# Mutating a minibinder against a bacterial acyl carrier protein

The site on polyketide-8 synthase acyl carrier protein 1 is mostly helical, with leucine, isoleucine and alanine side chains set among charges of both signs. A binder has to cover the nonpolar surface while accommodating polar groups that are costly to strip of water.

Target sequence: MTTGLDAARKQEIKEIVCDILEIDEDEVTETSLFKEQHDADSLRAIEILAALERTQKVTIDQAELSRMVNLEGVYVVVSEAAQN

Starting minibinder, 93 residues: SMLYEAAFAKAGRVFVLVNQKDGPPMEKILNMLRGLLRSIEPPEPDPQKMLRQGKAILALLKAVEDAEDPKLVEAVRLQKEAIEVIKEIIANQ

The two are predicted to dock like this:
């Protein structure tokens, strides 16, 4: 878990991810796998990447999708992208 | 197959580039891209439908293309490449 994102930013990212996955925030943990535990398909993964690029004003290489398998991975990828 | 993976990757990148834009024309393009991406993933994709849909997406991208917007220029380029991959899938059947 990274300490590079503040709690408010993590909460915003979590809300975006849960909205796209069509799940309640109580259903997800930082380590629960989107594909296996939350029925995410590849389109949902692309939608998450696109939404985060727009809302967080960062550029995320599509290759990073393999790391964005849970909230922990999303936080790390966004934190790294925000550093330039 | 590797060809379907290539088509998915190119269409996915177009989706990302278009999603960075706002407005009703982009929403229509995004909905068509969403359909294309889902049609590539099923166990039995329909490459003829994918080709028709891909060409429609290209026509819409060209209608909103702005030479001064490099993301839209890149989206057009990538969509042309996705269409060529789909044509190759059809040719290999």
């Amino acid at each position: 878990m990274t300490t590079g994102l503040d709690a408010a930013r993590k909460q915003e990212i979590k809300e975006i991810v849960c909205d796209i996955l069509e799940i309640d925030e109580d259903e997800v943990t930082e380590t629960s796998l989107f594909k296996e535990q939350h029925d995410a398909d590849s389109l949902r993964a692309i939608e998450i990447l696109a939404a985060l690029e727009r809302t967080q004003k960062v550029t995320i290489d599509q290759a990073e999708l393999s790391r964005m398998v849970n909230l922990e991975g999303v936080y790390v990828v966004v934190s790294e992208a925000a550093q330039n | 197959s590797m060809l379907y993976e290539a088509a998915f990757a190119k269409a996915g990148r177009v989706f990302v580039l278009v999603n960075q834009k706002d407005g009703p024309p982009m929403e229509k393009i995004l909905n068509m891209l969403r359909g294309l991406l889902r049609s590539i993933e099923p166990p039995e994709p329909d490459p003829q439908k994918m080709l028709r849909q891909g060409k429609a997406i290209l026509a819409l991208l060209k209608a909103v293309e702005d030479a001064e917007d490099p993301k839209l220029v890149e989206a057009v380029r990538l969509q042309k490449e996705a269409i060529e991959v789909i044509k190759e899938i059809i040719a290999n059947q």

All structures and binding effects here are computed, not measured. Each round mutates the parent, meaning the best design so far.

## Round 1: Q20H/E41M

Binder Q20, in helix 1, hydrogen-bonds to target E53. Binder E41, in a loop, hydrogen-bonds to target S42 but lies near the like charge of target D41.

This pair greatly weakens predicted affinity, and the parent stays. No reliable complex emerges, and the loss cannot be assigned to either mutation.

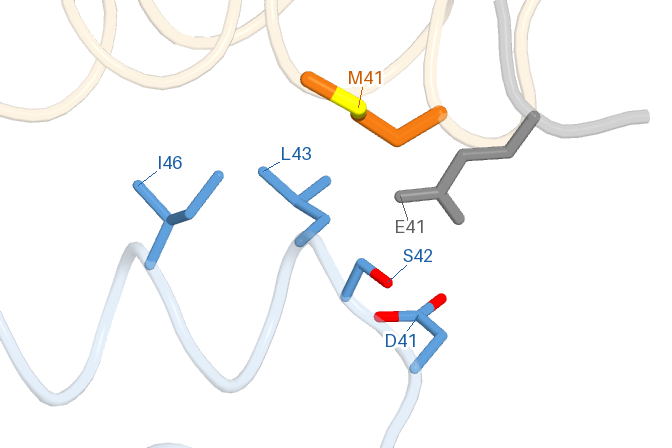
E41M laid onto the parent's pose, with the old side chain gray, the new one orange, and target D41, S42, L43 and I46 blue. Dashes in these pictures mark polar contacts in a single prediction; only those that persist from model to model count as bonds in the text.

## Round 2: V16F/D22E/R38Y

Binder V16 in helix 1 rests against target L49, and loop residue D22 forms a salt bridge with target R54. R38, in binder helix 2, touches target L43 near target R44.

The substitutions sharply reduce predicted affinity and are dropped. The binder has no dependable placement; crowding by the larger rings is one possible cause.

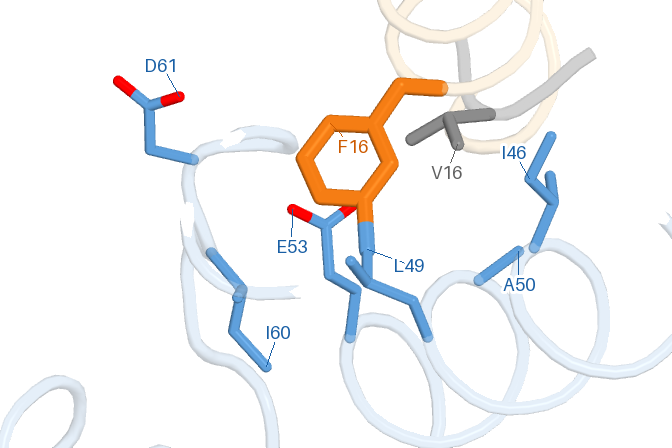
V16F beside target I46, L49, A50 and E53.

## Round 3: A6E/Q20H

Both positions lie in binder helix 1, where A6 has no lasting target contact and Q20 hydrogen-bonds to target E53.

With A6E/Q20H introduced, the predicted verdict is improvement, and this becomes the parent. Neither new residue holds a steady contact, so the interface does not explain the gain. Histidine is tolerated here, which shifts suspicion for round 1 toward E41M.

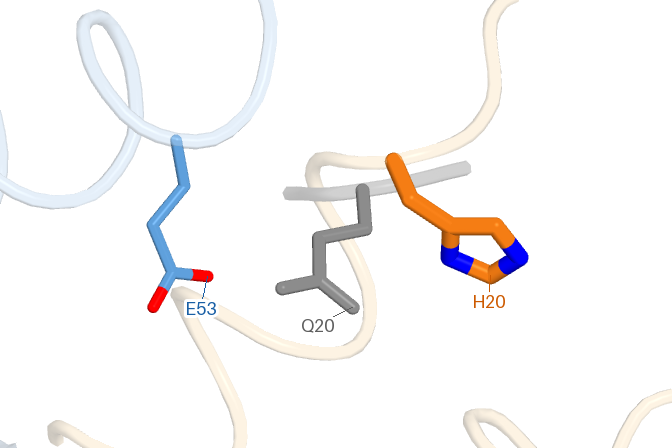
Q20H beside target E53.

## Round 4: R52S

Binder R52 sits in helix 3 and makes no consistent contact with the target.

In the R52S variant, predicted recognition is far better, and the mutation is carried forward. Serine makes no steady contact either. An effect on the binder's fold or overall charge is conceivable, but the contacts offer no explanation.

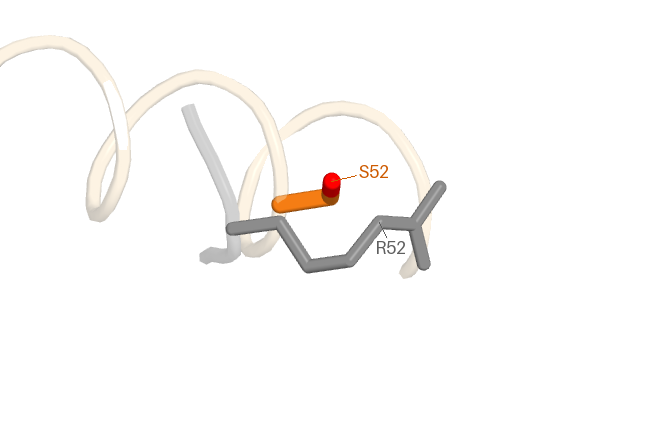
R52S, with no target residue close enough to draw.

## Round 5: L37M/E41M/V85T

Binder L37 in helix 2 leans on target L43, while binder E41 hydrogen-bonds to the side chain and backbone of target S42. V85, in binder helix 4, has no steady target partner.

Together these mutations greatly weaken predicted affinity and are set aside. No binding mode is clear. E41M again accompanies a large loss, plausibly because methionine cannot replace the carboxylate's hydrogen bonds.

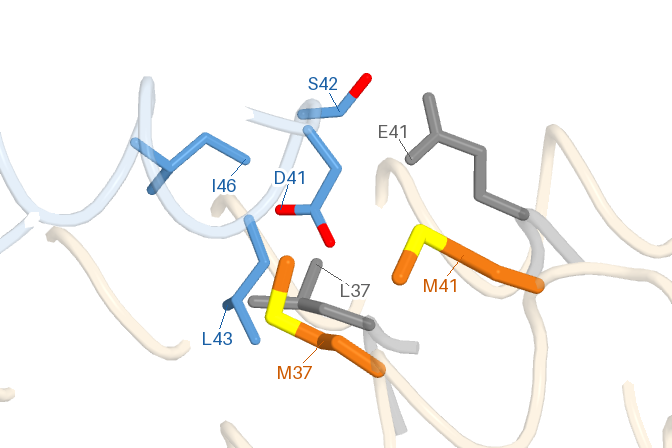
E41M and L37M with target D41, S42, L43 and I46.

## Round 6: L51Y

Binder L51, in helix 3, has no persistent contact with the target.

The substitution severely reduces predicted affinity, so leucine stays. The complex cannot be placed with confidence. A bulkier, more polar ring may disturb the binder's own helix packing.

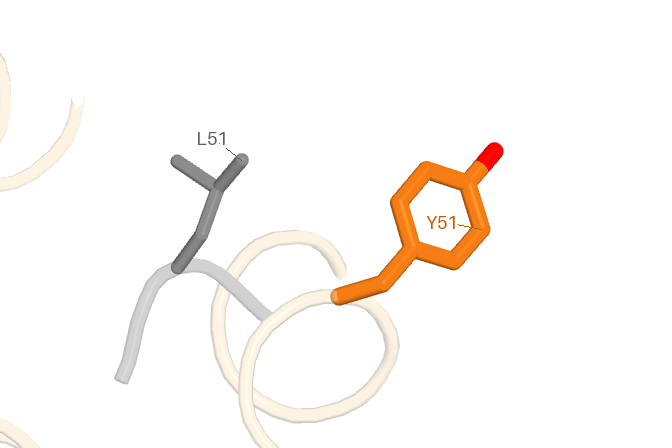
L51Y laid onto the parent's pose, with no target residue within drawing range.

## Round 7: F8Y/N19S/E41F

In binder helix 1, F8 covers target S42 and I46, while N19 hydrogen-bonds to the backbone of target A50 and, through its own backbone, to target R54. Binder E41 bonds to target S42.

If all three are introduced, the predicted verdict is severe impairment, and the parent stands. Y8 keeps its packing and adds a hydrogen bond to the backbone of target S42, but binder S19 and F41 only graze their partners. The lost polar contacts probably outweigh the new one.

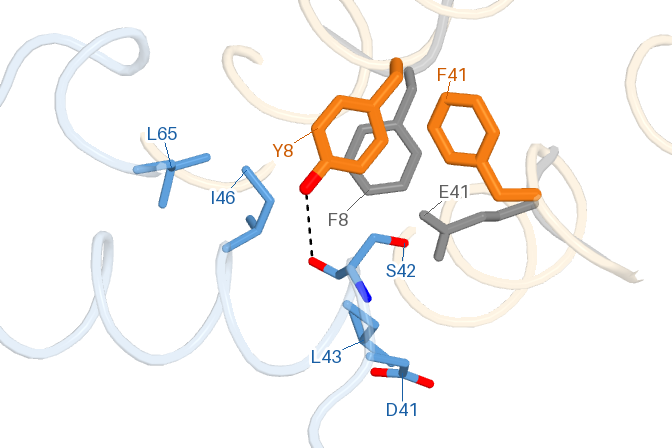
F8Y and E41F with target D41, S42, L43, I46 and L65.

## Round 8: F15W/N19T/R38M

Binder F15, in helix 1, lies across target I46, E47 and A50. Binder N19 bonds to target A50 and R54, and binder R38 touches target L43.

In this variant, predicted recognition is far poorer, and nothing is kept. No trustworthy pose is found. Tryptophan may be too large, or threonine too short to replace the amide, but neither is tested alone.

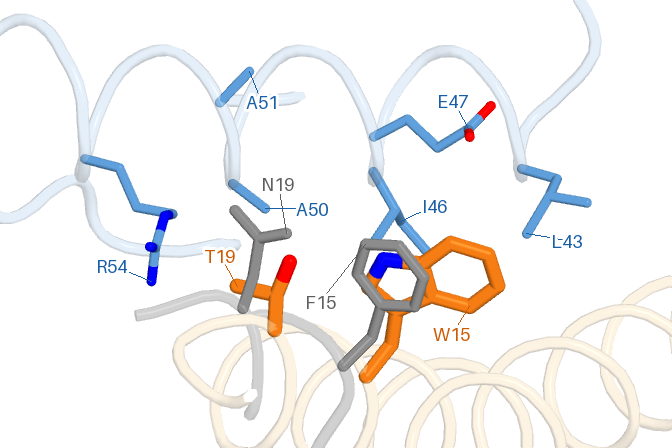
F15W and N19T with target I46, E47, A50, A51 and R54.

## Round 9: G12I/N19W/R34N

Binder G12, in helix 1, just brushes target I46 and Q62, and binder N19 bonds to target A50 and R54. R34, in binder helix 2, rests on target L43 and forms a salt bridge with target E47.

The combination greatly weakens predicted affinity and is discarded. The binder's placement becomes uncertain. Added bulk on a closely approaching helix and removal of the salt bridge could both contribute.

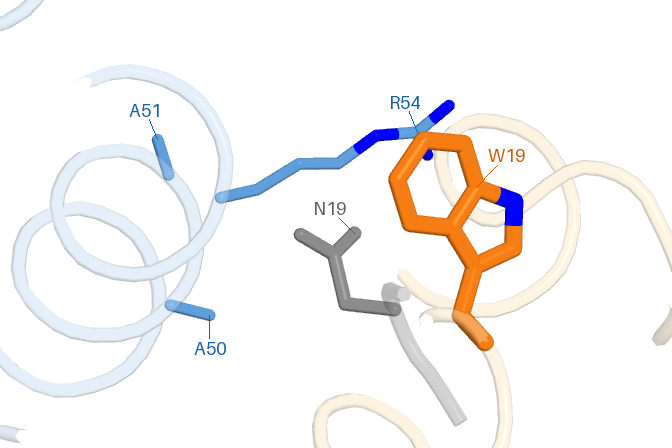
N19W laid onto the parent's pose, beside target A50, A51 and R54.

## Round 10: L37M

Binder L37, which contacts target L43, now changes alone.

The substitution is roughly neutral for predicted affinity, and the parent is unchanged. Methionine reaches both target L43 and I46, while binder E41 loses its bond to the backbone of target S42; these effects may cancel. This tolerance makes L37M an unlikely sole cause of the loss in round 5.

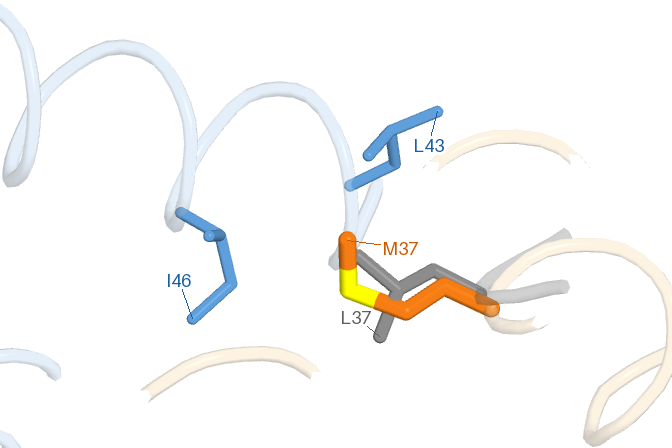
L37M beside target L43 and I46.

## Round 11: R34E

This mutation reverses the charge of binder R34, which lies against target L43 and pairs with target E47.

With R34E introduced, the predicted verdict is severe impairment, so arginine stays. Glutamate still touches target L43 but now puts a negative charge beside target E47. Because the packing survives, the exchange of attraction for repulsion is the likely cause.

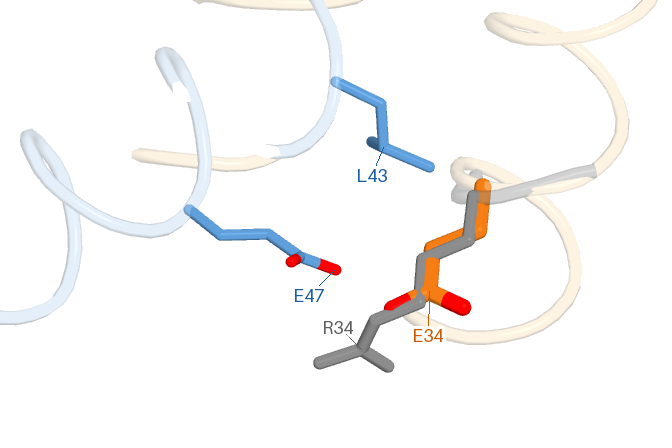
R34E beside target L43 and E47.

## Round 12: A9L/D22N/L37F

Binder A9, in helix 1, hydrogen-bonds through its backbone to target Q62. Binder D22 pairs with target R54, and binder L37 touches target L43.

Predicted recognition is far poorer in this variant, and the parent remains. Binder L9 keeps the backbone bond and F37 reaches target L43 and I46, but neutral N22 loses the salt bridge. Binder N19 also loses its hydrogen bonds, and binder R38 leaves target L43. The missing charge, the larger side chains or both may unsettle the interface.

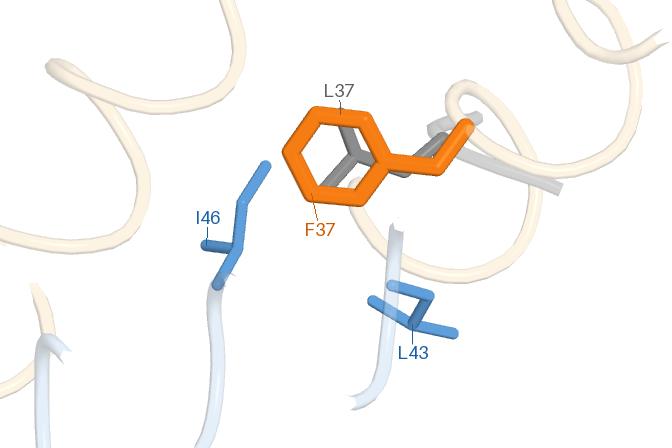
L37F beside target L43 and I46.

## Round 13: N19F

Binder N19 sits against target A50 and hydrogen-bonds to that residue's backbone, while its own backbone bonds to target R54.

N19F weakens predicted affinity and is not retained. The ring spreads over target A50, A51 and R54, and the bond to R54 persists, but the bond to A50 is gone. Broader packing apparently does not repay the loss of a well-placed amide.

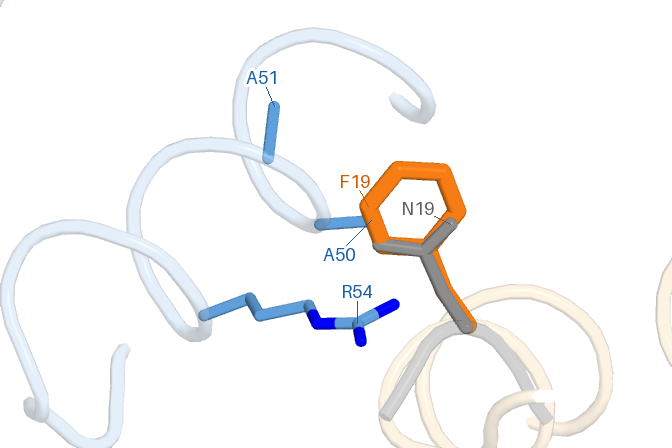
N19F beside target A50, A51 and R54.

## Round 14: P24E/L37M/K55V

Binder L37 contacts target L43. Neither P24, in binder helix 2, nor K55, in helix 3, engages the target steadily.

These substitutions enhance predicted affinity and give the new parent. M37 stays on target L43, binder E24 and V55 find no steady partner, and binder E41 loses its bond to the backbone of target S42. Since L37M alone is about neutral, the other mutations probably contribute, perhaps through folding or net charge; the contacts do not show how.

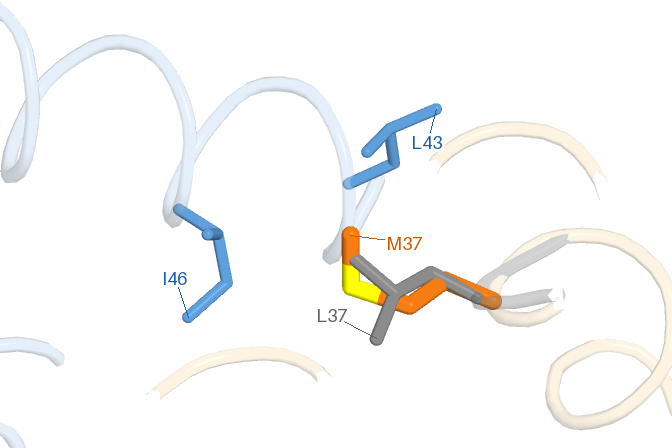
L37M with target L43 and I46.

## Round 15: K21Y/G35D/E41D

Binder loop residue K21 skims target R54, and G35 in binder helix 2 has no steady target contact. Binder E41 hydrogen-bonds to target S42.

If these are introduced, the predicted verdict is improvement, and all three enter the parent. Binder D41 keeps the bond to target S42, Y21 only skims target R54, and binder D35 has no steady partner. Binder H20 gains packing against target R54. That contact or the shorter carboxylate may help, although no mutation is isolated.

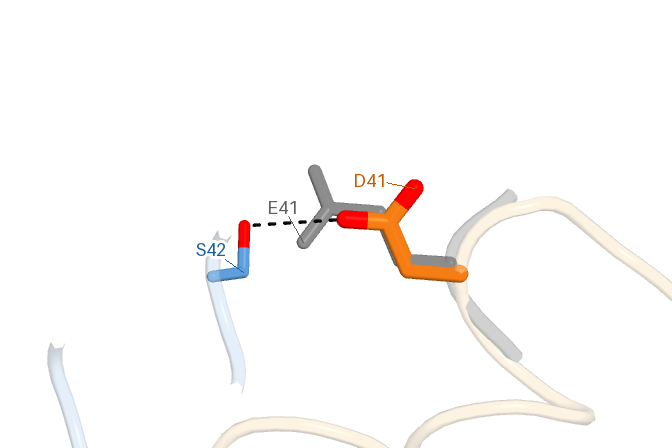
Binder E41D beside target S42.

## Round 16: F8Y/H20R

Binder F8 covers target S42 and I46. In this parent, binder H20 hydrogen-bonds to target E53 and rests against target E53 and R54.

In the F8Y/H20R variant, predicted recognition is far poorer, and the parent holds. R20 gains a salt bridge to target E53 and a bond to the backbone of target I60. Y8 bonds to the backbone of target L43 but leaves target I46. Meanwhile, binder A9 and R13 lose their backbone bonds to target Q62, and binder F15 leaves target E47. The new polar contacts seem to come at the cost of how helix 1 sits.

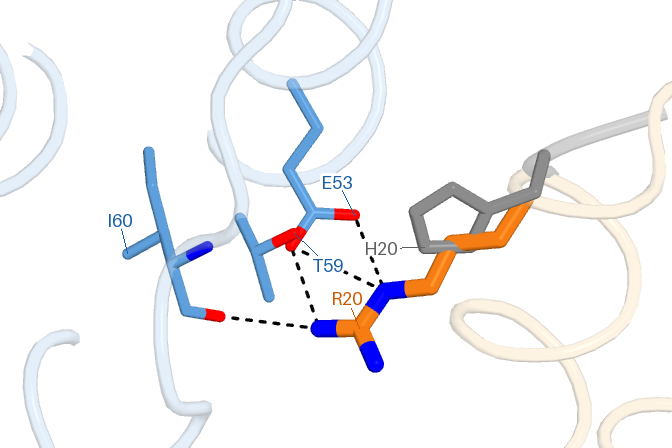
H20R with the parent laid onto the new pose, beside target E53, T59 and I60.

## The resulting design: A6E/Q20H/K21Y/P24E/G35D/L37M/E41D/R52S/K55V

The best design comes from round 15. It is predicted to bind far better than the start, with a confidently modelled interface.

Final sequence: SMLYEEAFAKAGRVFVLVNHYDGEPMEKILNMLRDLMRSIDPPEPDPQKMLSQGVAILALLKAVEDAEDPKLVEAVRLQKEAIEVIKEIIANQ

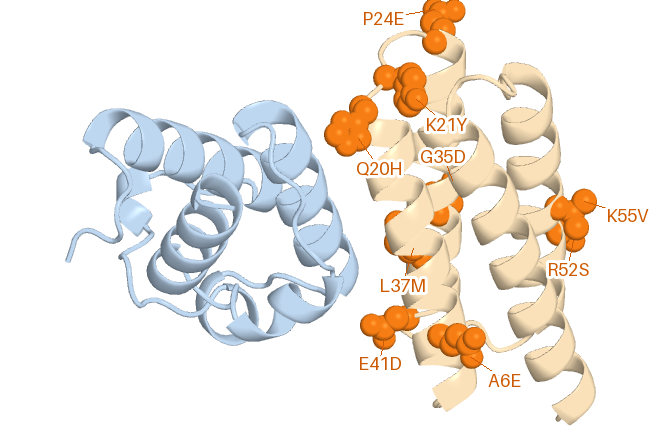
The final complex, with the target pale blue, the binder pale orange and side chains that differ from the start as orange spheres.

## What this target wants

The predictions favor nonpolar cover for target L43, I46, L49 and A50, supplied by binder F8, F15, V16 and leucine or methionine at 37. Around it they favor matched polar groups on the binder: R34 opposite target E47, D22 opposite target R54, the N19 amide at the backbone of target A50, and a carboxylate at 41 for target S42. The best design also sets H20 against target E53 and R54, and the backbone of helix 1 against target Q62.

Single mutations argue against an acid at binder position 34, phenylalanine at 19 and tyrosine at 51. Larger residues at 8, 12, 15 or 16, arginine at 20 and nonpolar residues at 41 are also disfavored, though tested only in combinations. Positions outside the interface deserve attention too, since R52S gives a large predicted gain without any steady target contact.